A lone tryptophan lies among the strands and loops of the binding site, with a pair of glutamates just beyond it. The target is a Next to BRCA1 central domain-containing protein from Guyparkeria, or possibly one domain of it, and the binder is an antibody Fv. All structures and binding effects here are computed, and none is measured.

Target: MAEIVEAPREFQAGMPETILVAIENNSSFTWETSEERPINASYHWLNSAGEMACFDGIRTPLEGPIAPGERVEIDVRVEPPSEPGDYELVLTMVHEGVTWFEEQGFTTCGRKIQVDEYSGYGLSRQARDIFLSLNRRSQVMEVAA

Starting binder: VH: QVQLLESGAVLARPGTSVKISCKASGFTQAVKINHWVKQRPGQGLEWIGGNNEVFDTTMYDPKFQGRVTITADTSTSTVFMELSSLRSEDTAVYYCARAYGTMSDYWGQGTLVTVSS VL: DIQMTQSPSSLSASVGDRVTITCKASQDISNALSWYQQKPEKAPKSLIYYASYLADGVPSRFSGSGSGTDYTLTISSLQPEDFATYYCLQLKSNPLTFGGGTKVEIK

Co-folded model of the target and the binder:
Amino acid sequence: MAEIVEAPREFQAGMPETILVAIENNSSFTWETSEERPINASYHWLNSAGEMACFDGIRTPLEGPIAPGERVEIDVRVEPPSEPGDYELVLTMVHEGVTWFEEQGFTTCGRKIQVDEYSGYGLSRQARDIFLSLNRRSQVMEVAA
Amino acid sequence: QVQLLESGAVLARPGTSVKISCKASGFTQAVKINHWVKQRPGQGLEWIGGNNEVFDTTMYDPKFQGRVTITADTSTSTVFMELSSLRSEDTAVYYCARAYGTMSDYWGQGTLVTVSS
Amino acid sequence: DIQMTQSPSSLSASVGDRVTITCKASQDISNALSWYQQKPEKAPKSLIYYASYLADGVPSRFSGSGSGTDYTLTISSLQPEDFATYYCLQLKSNPLTFGGGTKVEIK
């Protein structure tokens, strides 16, 4: 099963956040990740009407196998939709090229998230996204300096 | 075992109403995205409407707006569809389809509604 | 409303044949498309979700592909139990809309 340990209630459109997720193997077998068919933490976004806003969330690799009964905590990088609105963030796992874990009975974790419009200087959405990317780089360099 | 069980067949007069139920059992977590689908004899599938229990939102195809009401009882894992002002063209099988959100959906056995004068 | 044009409306094929069924959307649906199988007198059954993911218990001879407006269901080696009608459904925006269906008949 998945559990959100720590996450904000609100995201700004297009601004990724890192959230803390616990993953627990409640099955009778070890989850084996591999280079050819990795197992990753990931997510979906659904809007309030149940429509898919994002199916293929950012992948966060498992660092090793997860044995039956084992619980691990993973920092998952989550990029919200670029359109403001009310969404459900659904945390899950994917076995690449094989299946999404919820299809096999894995208990996902859903959280209502409000995505606010990013109010950056009257820029177009594409220009705003570039601007936000550059500001994140500048912020990192300033902290490092 | 996962099951969606719909209520039994209905014989109705024109101008009356029918309310159909769809109960989920055996699911490992709540099914929150619910849809109702109509199929007239020998015809294709037609979406009537649905609801998202997370946000308590309900959506209808405009063709049914004003005649259909979709409700849910989360405590019993049951979804309902009520269709009013019944017409002969409402004679059809009505399916519920329910999902955990983004996964493939599951379907009830269908409810035959027959509208006869 | 997003219109779904499904083709062909029917086809006949022999066991072992490769079968392809297409759905074309009137606008981009960003892979928000499901495929269903319906046998006579039975409820529809999920085959493919989100354009290309195989539903639980569905044989690997079924596959989905496509993007944008054009989507394909493929049966790599047709089996006798695959006699059915197949539907696509777009889930991009309300109202949700089905394709017209494809009846697959075994020769």

H: and L: mark the binder's heavy and light chains, each numbered sequentially; unprefixed residues belong to the target. Each mutant is made from and compared with the parent, the best design so far.

Problem: H:A30, in CDR-H1, has no steady target contact. If we swap A to P at position H:30, does the predicted hold change?

Solution: Not really, so the parent stays. Proline makes no steady contact either, and the loop apparently tolerates its rigidity.

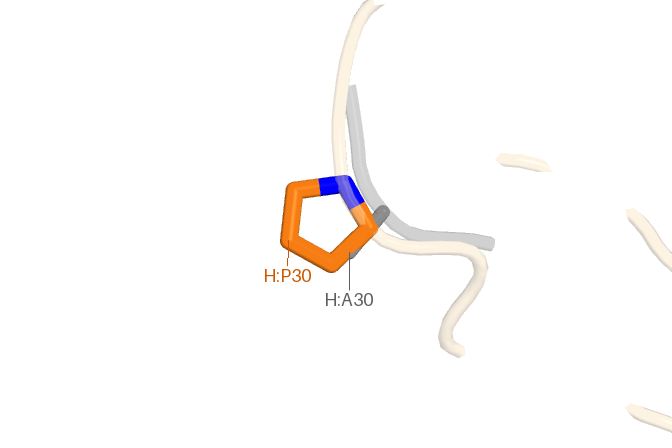
A to P at position H:30, with no target residue close enough to draw; close-ups show old side chains gray, new ones orange and target residues blue. Dashes in these pictures mark polar contacts in a single prediction; only those that persist from model to model count as bonds in the text.

Problem: L:D56, in CDR-L2, rests against E103 and hydrogen-bonds to E103 and Q104. Would you expect D to K at position L:56 to loosen the hold?

Solution: No, the predicted hold tightens, and this mutant becomes the parent. Lysine keeps the E103 contacts and loses the Q104 bond. No salt bridge appears, but a positive charge probably suits the neighboring glutamate better than a negative one.

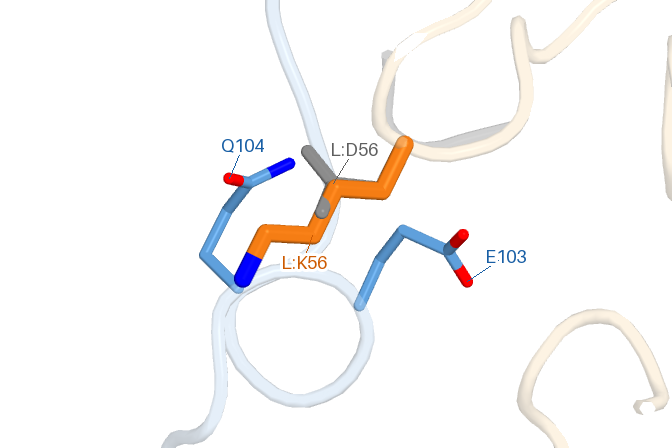
D to K at position L:56, beside E103 and Q104.

Problem: The framework residue L:Y49 lies against E103. Is Y to W at position L:49 harmful or helpful?

Solution: Very harmful to predicted binding, so it is dropped. Tryptophan reaches F55 and W100 and hydrogen-bonds to E103, but H:T57 loses its packing on S48 and H:T102 its bond to E102. The larger ring may push the heavy chain out of place.

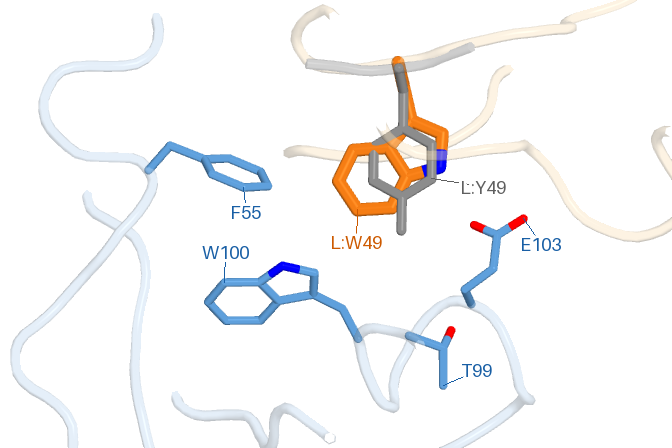
Y to W at position L:49, with F55, T99, W100 and E103.

Problem: In CDR-H3, H:Y100 has no steady contact, while H:T102 sits against H44, L46 and M52 and hydrogen-bonds to E102. Determine whether predicted binding rises after Y to L at position H:100 with T to V at position H:102.

Solution: Yes, it rises, and both replacements are carried forward. H:L100 has no steady contact, and H:V102 packs against L46 and M52 without the hydrogen bond. CDR-H1 gains contacts with L46, F106 and T108. Valine plausibly suits this greasy patch, though neither replacement can be credited alone.

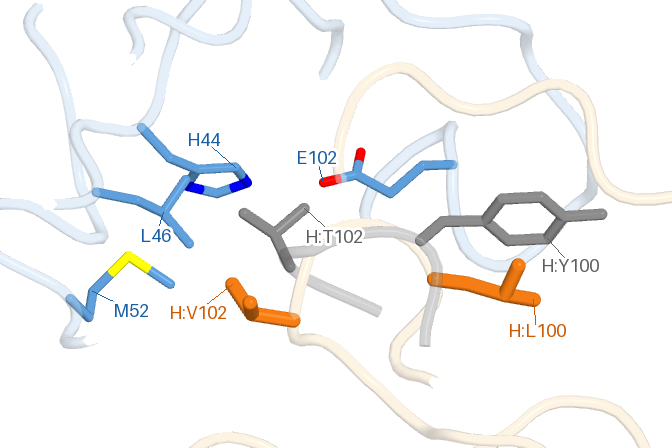
Y to L at position H:100 and T to V at position H:102, with H44, L46, M52 and E102.

Problem: H:L100 makes no steady contact, and H:G101 only grazes M52. Is L to I at position H:100 with G to N at position H:101 an improvement or a regression?

Solution: A large predicted regression, and the parent stays. Isoleucine makes no steady contact, and asparagine merely brushes V90 and E102. Neighboring loops trade contacts, gaining a salt bridge from H:K32 to E88 but losing the packing of H:V31 on L46 and H:I33 on G50. CDR-H3 may need glycine's flexibility, although either replacement could be responsible.

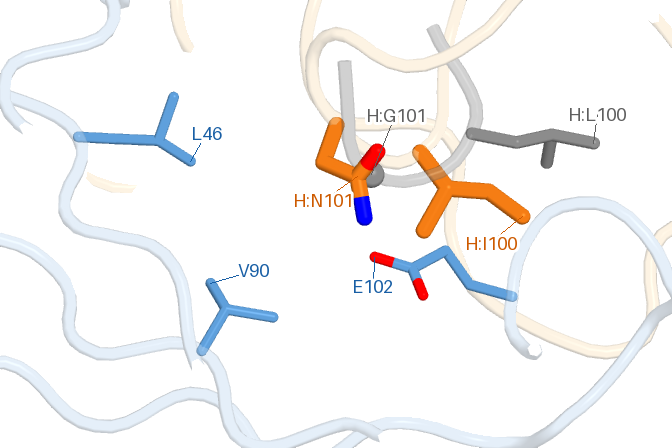
L to I at position H:100 and G to N at position H:101, with L46, V90 and E102.

Problem: L:N94, in CDR-L3, hydrogen-bonds to the A49 backbone, and both bonds to and leans on E51. May I ask whether N to Y at position L:94 is bad news for binding?

Solution: It is predicted to be neither good nor bad, and is not kept. Tyrosine preserves these contacts and also lies along A49 and G50, extra coverage that seems to add little.

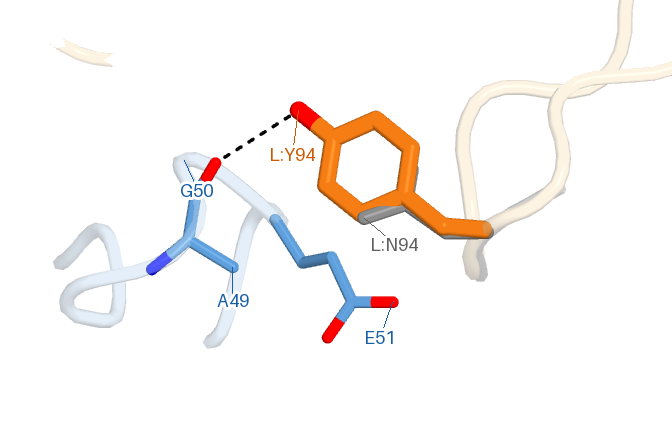
N to Y at position L:94, with A49, G50 and E51.

Problem: L:K56 touches E103, and L:N94 holds A49 and E51. If we swap K to D at position L:56 and N to R at position L:94, does the binder hold on differently?

Solution: Yes, the predicted hold is far weaker, and the pair is dropped. Aspartate keeps the E103 contacts but restores a charge that fared worse earlier. Arginine loses the A49 bond and forms no salt bridge with E51. Both may contribute.

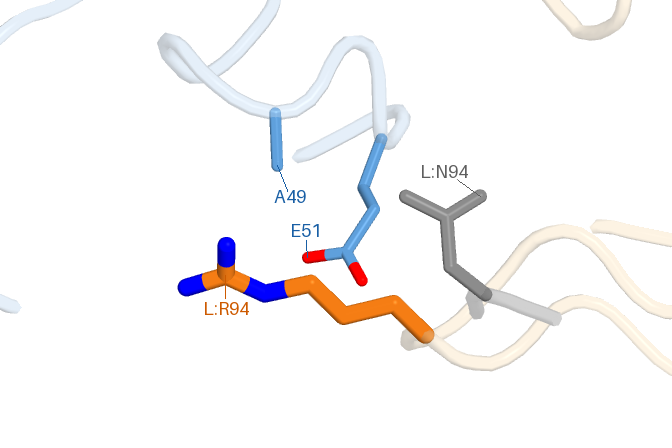
N to R at position L:94, with A49 and E51.

Problem: L:A32, in CDR-L1, has no steady contact. Would you expect A to L at position L:32 to loosen the hold?

Solution: No, it tightens in the prediction, giving a new parent. Leucine reaches M52 and F55, probably filling a hydrophobic gap. H:V102 gains packing on H44 and E102, and L:Y49 a bond to T99, while L:Y53 gives up its F55 contact and its hydrogen bond to W100.

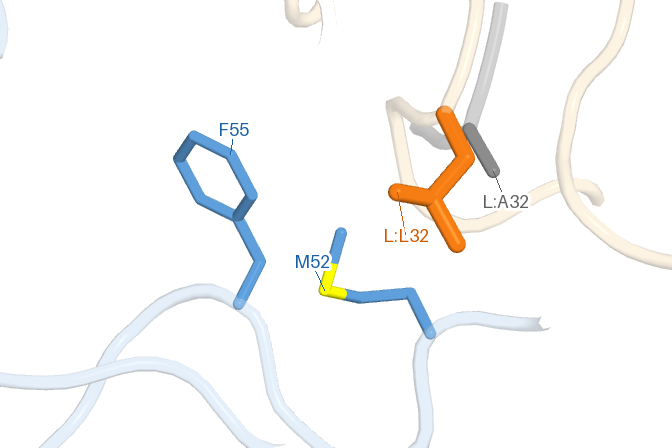
A to L at position L:32, with M52 and F55.

Problem: L:Y50, in CDR-L2, lies against F55 and D56 and hydrogen-bonds to D56. Is Y to R at position L:50 harmful or helpful?

Solution: It is predicted to be very harmful, and tyrosine stays. Arginine still touches F55 and forms a salt bridge with D56, but the contacts just gained by H:V102 and L:Y49 disappear. The flat ring probably supports the surrounding fit in a way that a charge pair cannot.

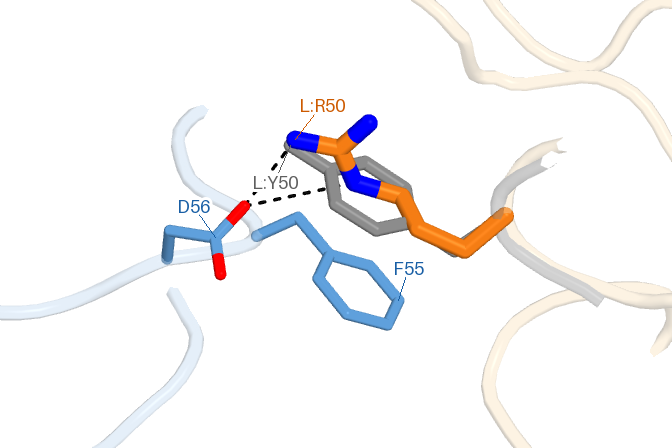
Y to R at position L:50, with F55 and D56.

Problem: H:A30 skims E88 and the stretch from T108 to G110, while H:F55, in CDR-H2, nestles against S48, D86, Y87, E88 and K112. Determine whether predicted binding rises after A to N at position H:30 with F to H at position H:55.

Solution: No, it falls sharply, and both are discarded. The mutant cannot be placed reliably, so its contacts are unknown. Losing phenylalanine's broad nonpolar face is a plausible cause, but asparagine cannot be cleared.

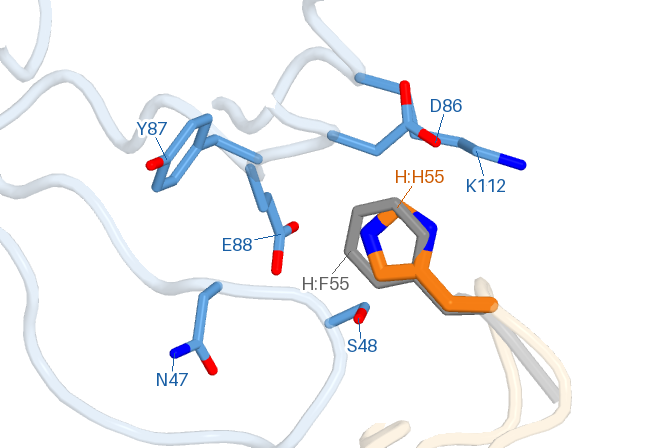
F to H at position H:55, overlaid on the parent's pose, with N47, S48, D86, Y87, E88 and K112.

Problem: L:S93, in CDR-L3, only brushes E51. Is S to K at position L:93 an improvement or a regression?

Solution: Neither; predicted binding is on par, and the parent stays. Lysine is just as marginal a contact, so its charge probably finds no firm partner.

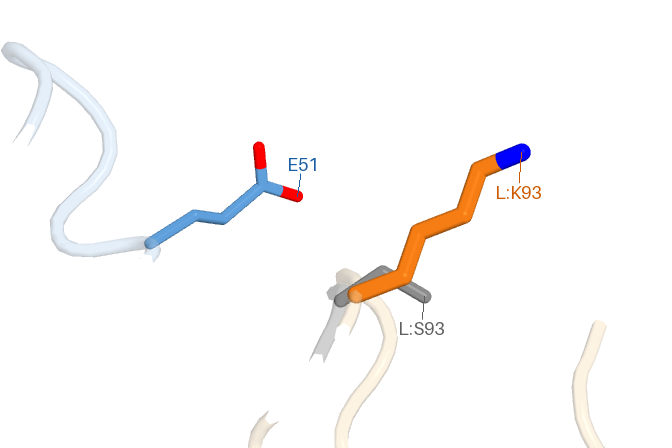
S to K at position L:93, near E51.

Problem: H:M59, in CDR-H2, rests on A49. Is M to Y at position H:59 bad news for binding?

Solution: The prediction is neither good nor bad, so methionine stays. Tyrosine also covers A49, and H:N52 gains a bond to the N47 backbone. Either side chain seems adequate against so small a partner.

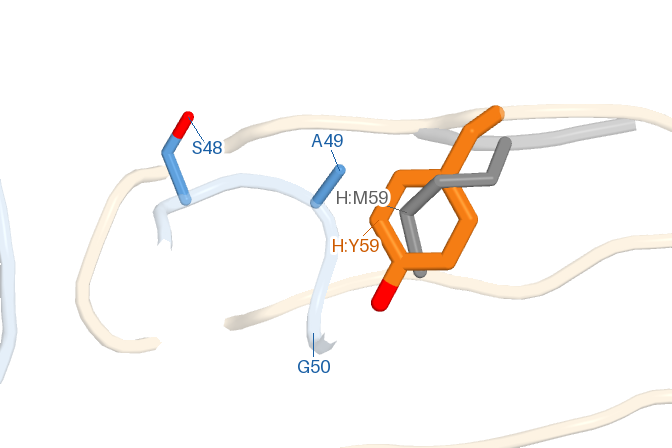
M to Y at position H:59, with S48, A49 and G50.

Problem: L:L54, in CDR-L2, makes only glancing contact with Q104. If we swap L to I at position L:54, does the hold change?

Solution: Not really; the predicted hold is as before, and leucine stays. Isoleucine is equally peripheral, so the different branching probably matters little.

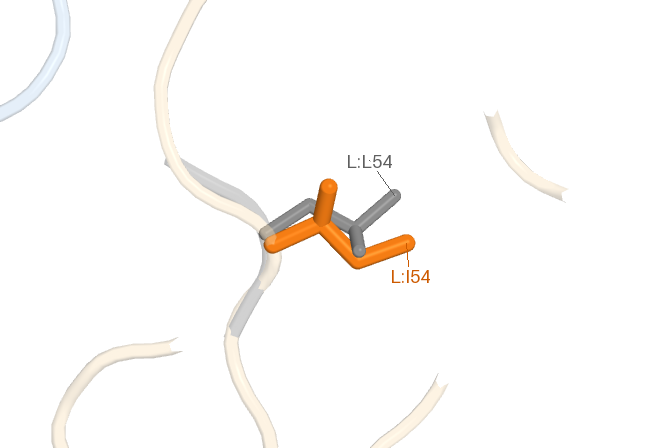
L to I at position L:54, with no target residue close enough to draw.

Problem: L:Y53, in CDR-L2, spreads across G97, V98, T99 and W100. Would you expect Y to I at position L:53 to loosen the hold?

Solution: Yes, the predicted hold loosens greatly, and the mutant is dropped. No trustworthy pose emerges, so the explanation is tentative: a short, branched side chain probably cannot cover this stretch as a ring does.

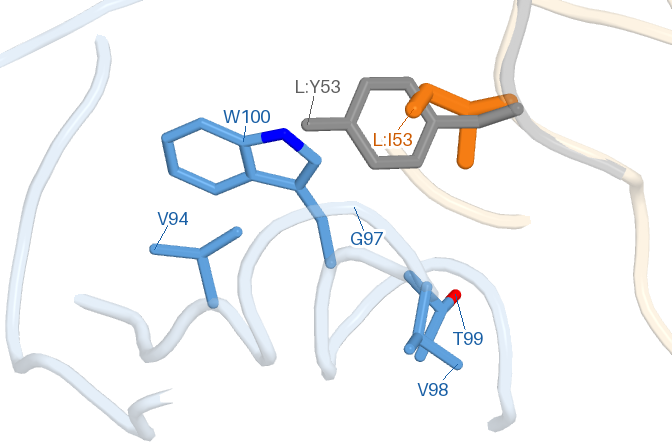
Y to I at position L:53, overlaid on the parent's pose, with V94, G97, V98, T99 and W100.

Problem: L:L32 sits against M52 and F55. Is L to I at position L:32 harmful or helpful?

Solution: Roughly neutral for predicted binding, so leucine stays. Isoleucine keeps M52 but lets go of F55, suggesting that hydrophobic bulk beside M52 matters more than exact shape.

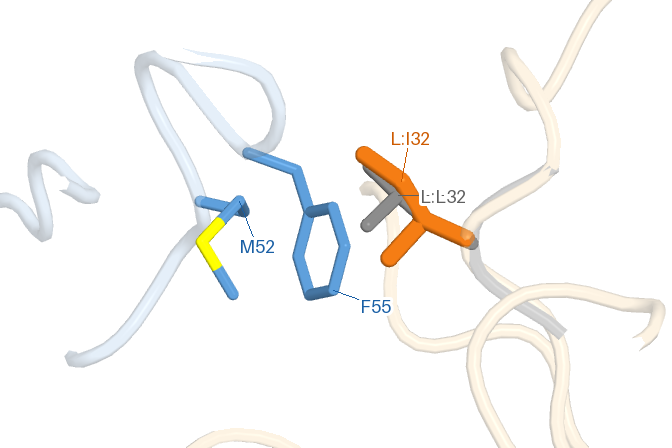
L to I at position L:32, with M52 and F55.

Problem: H:T57, in CDR-H2, hydrogen-bonds to the S48 backbone. Determine whether predicted binding rises after T to S at position H:57.

Solution: No, it stays flat, and the parent is unchanged. Serine makes the same bond, so threonine's methyl group appears dispensable.

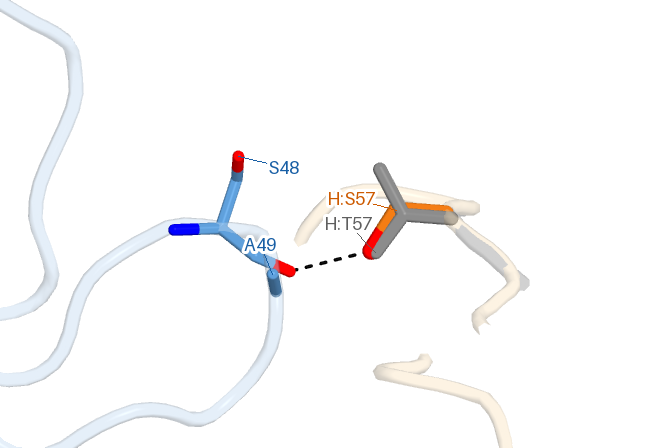
T to S at position H:57, with S48 and A49.

The best design carries D to K at position L:56, Y to L at position H:100, T to V at position H:102 and A to L at position L:32. It is predicted to bind far better than the starting binder, with a confidently modelled interface.

Final binder: VH: QVQLLESGAVLARPGTSVKISCKASGFTQAVKINHWVKQRPGQGLEWIGGNNEVFDTTMYDPKFQGRVTITADTSTSTVFMELSSLRSEDTAVYYCARALGVMSDYWGQGTLVTVSS VL: DIQMTQSPSSLSASVGDRVTITCKASQDISNLLSWYQQKPEKAPKSLIYYASYLAKGVPSRFSGSGSGTDYTLTISSLQPEDFATYYCLQLKSNPLTFGGGTKVEIK

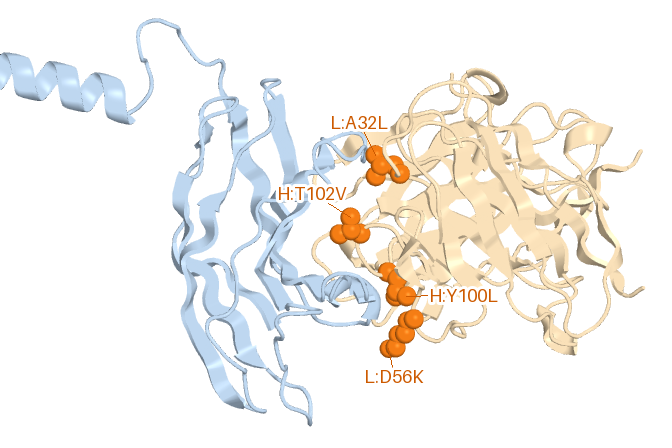
The final complex, with the target pale blue, the binder pale orange and side chains that differ from the start as orange spheres.

Against this target, the predictions favor nonpolar cover for the patch formed by L46, M52 and F55: leucine or isoleucine at L:32 and, judged only as part of a pair, valine at H:102. They favor tyrosines at L:49, L:50 and L:53, facing F55, D56 and the stretch from G97 to E103, and lysine over aspartate at L:56, near E103 and Q104. A small hydroxyl side chain at H:57 suffices for the S48 backbone, while H:Q29 bonds to F106 and T108, and H:S104 to E103. H:F55, against D86, Y87, E88 and K112, and H:G101 are safest left alone, though each was changed only alongside another replacement.

The predictions leave some freedom at H:59, L:54 and L:93, and accept tyrosine at L:94. They disfavor enlarging L:49 to tryptophan, trading the L:50 ring for arginine, or shrinking L:53 to isoleucine. A new contact or salt bridge is a poor bargain here when it disturbs the surrounding fit.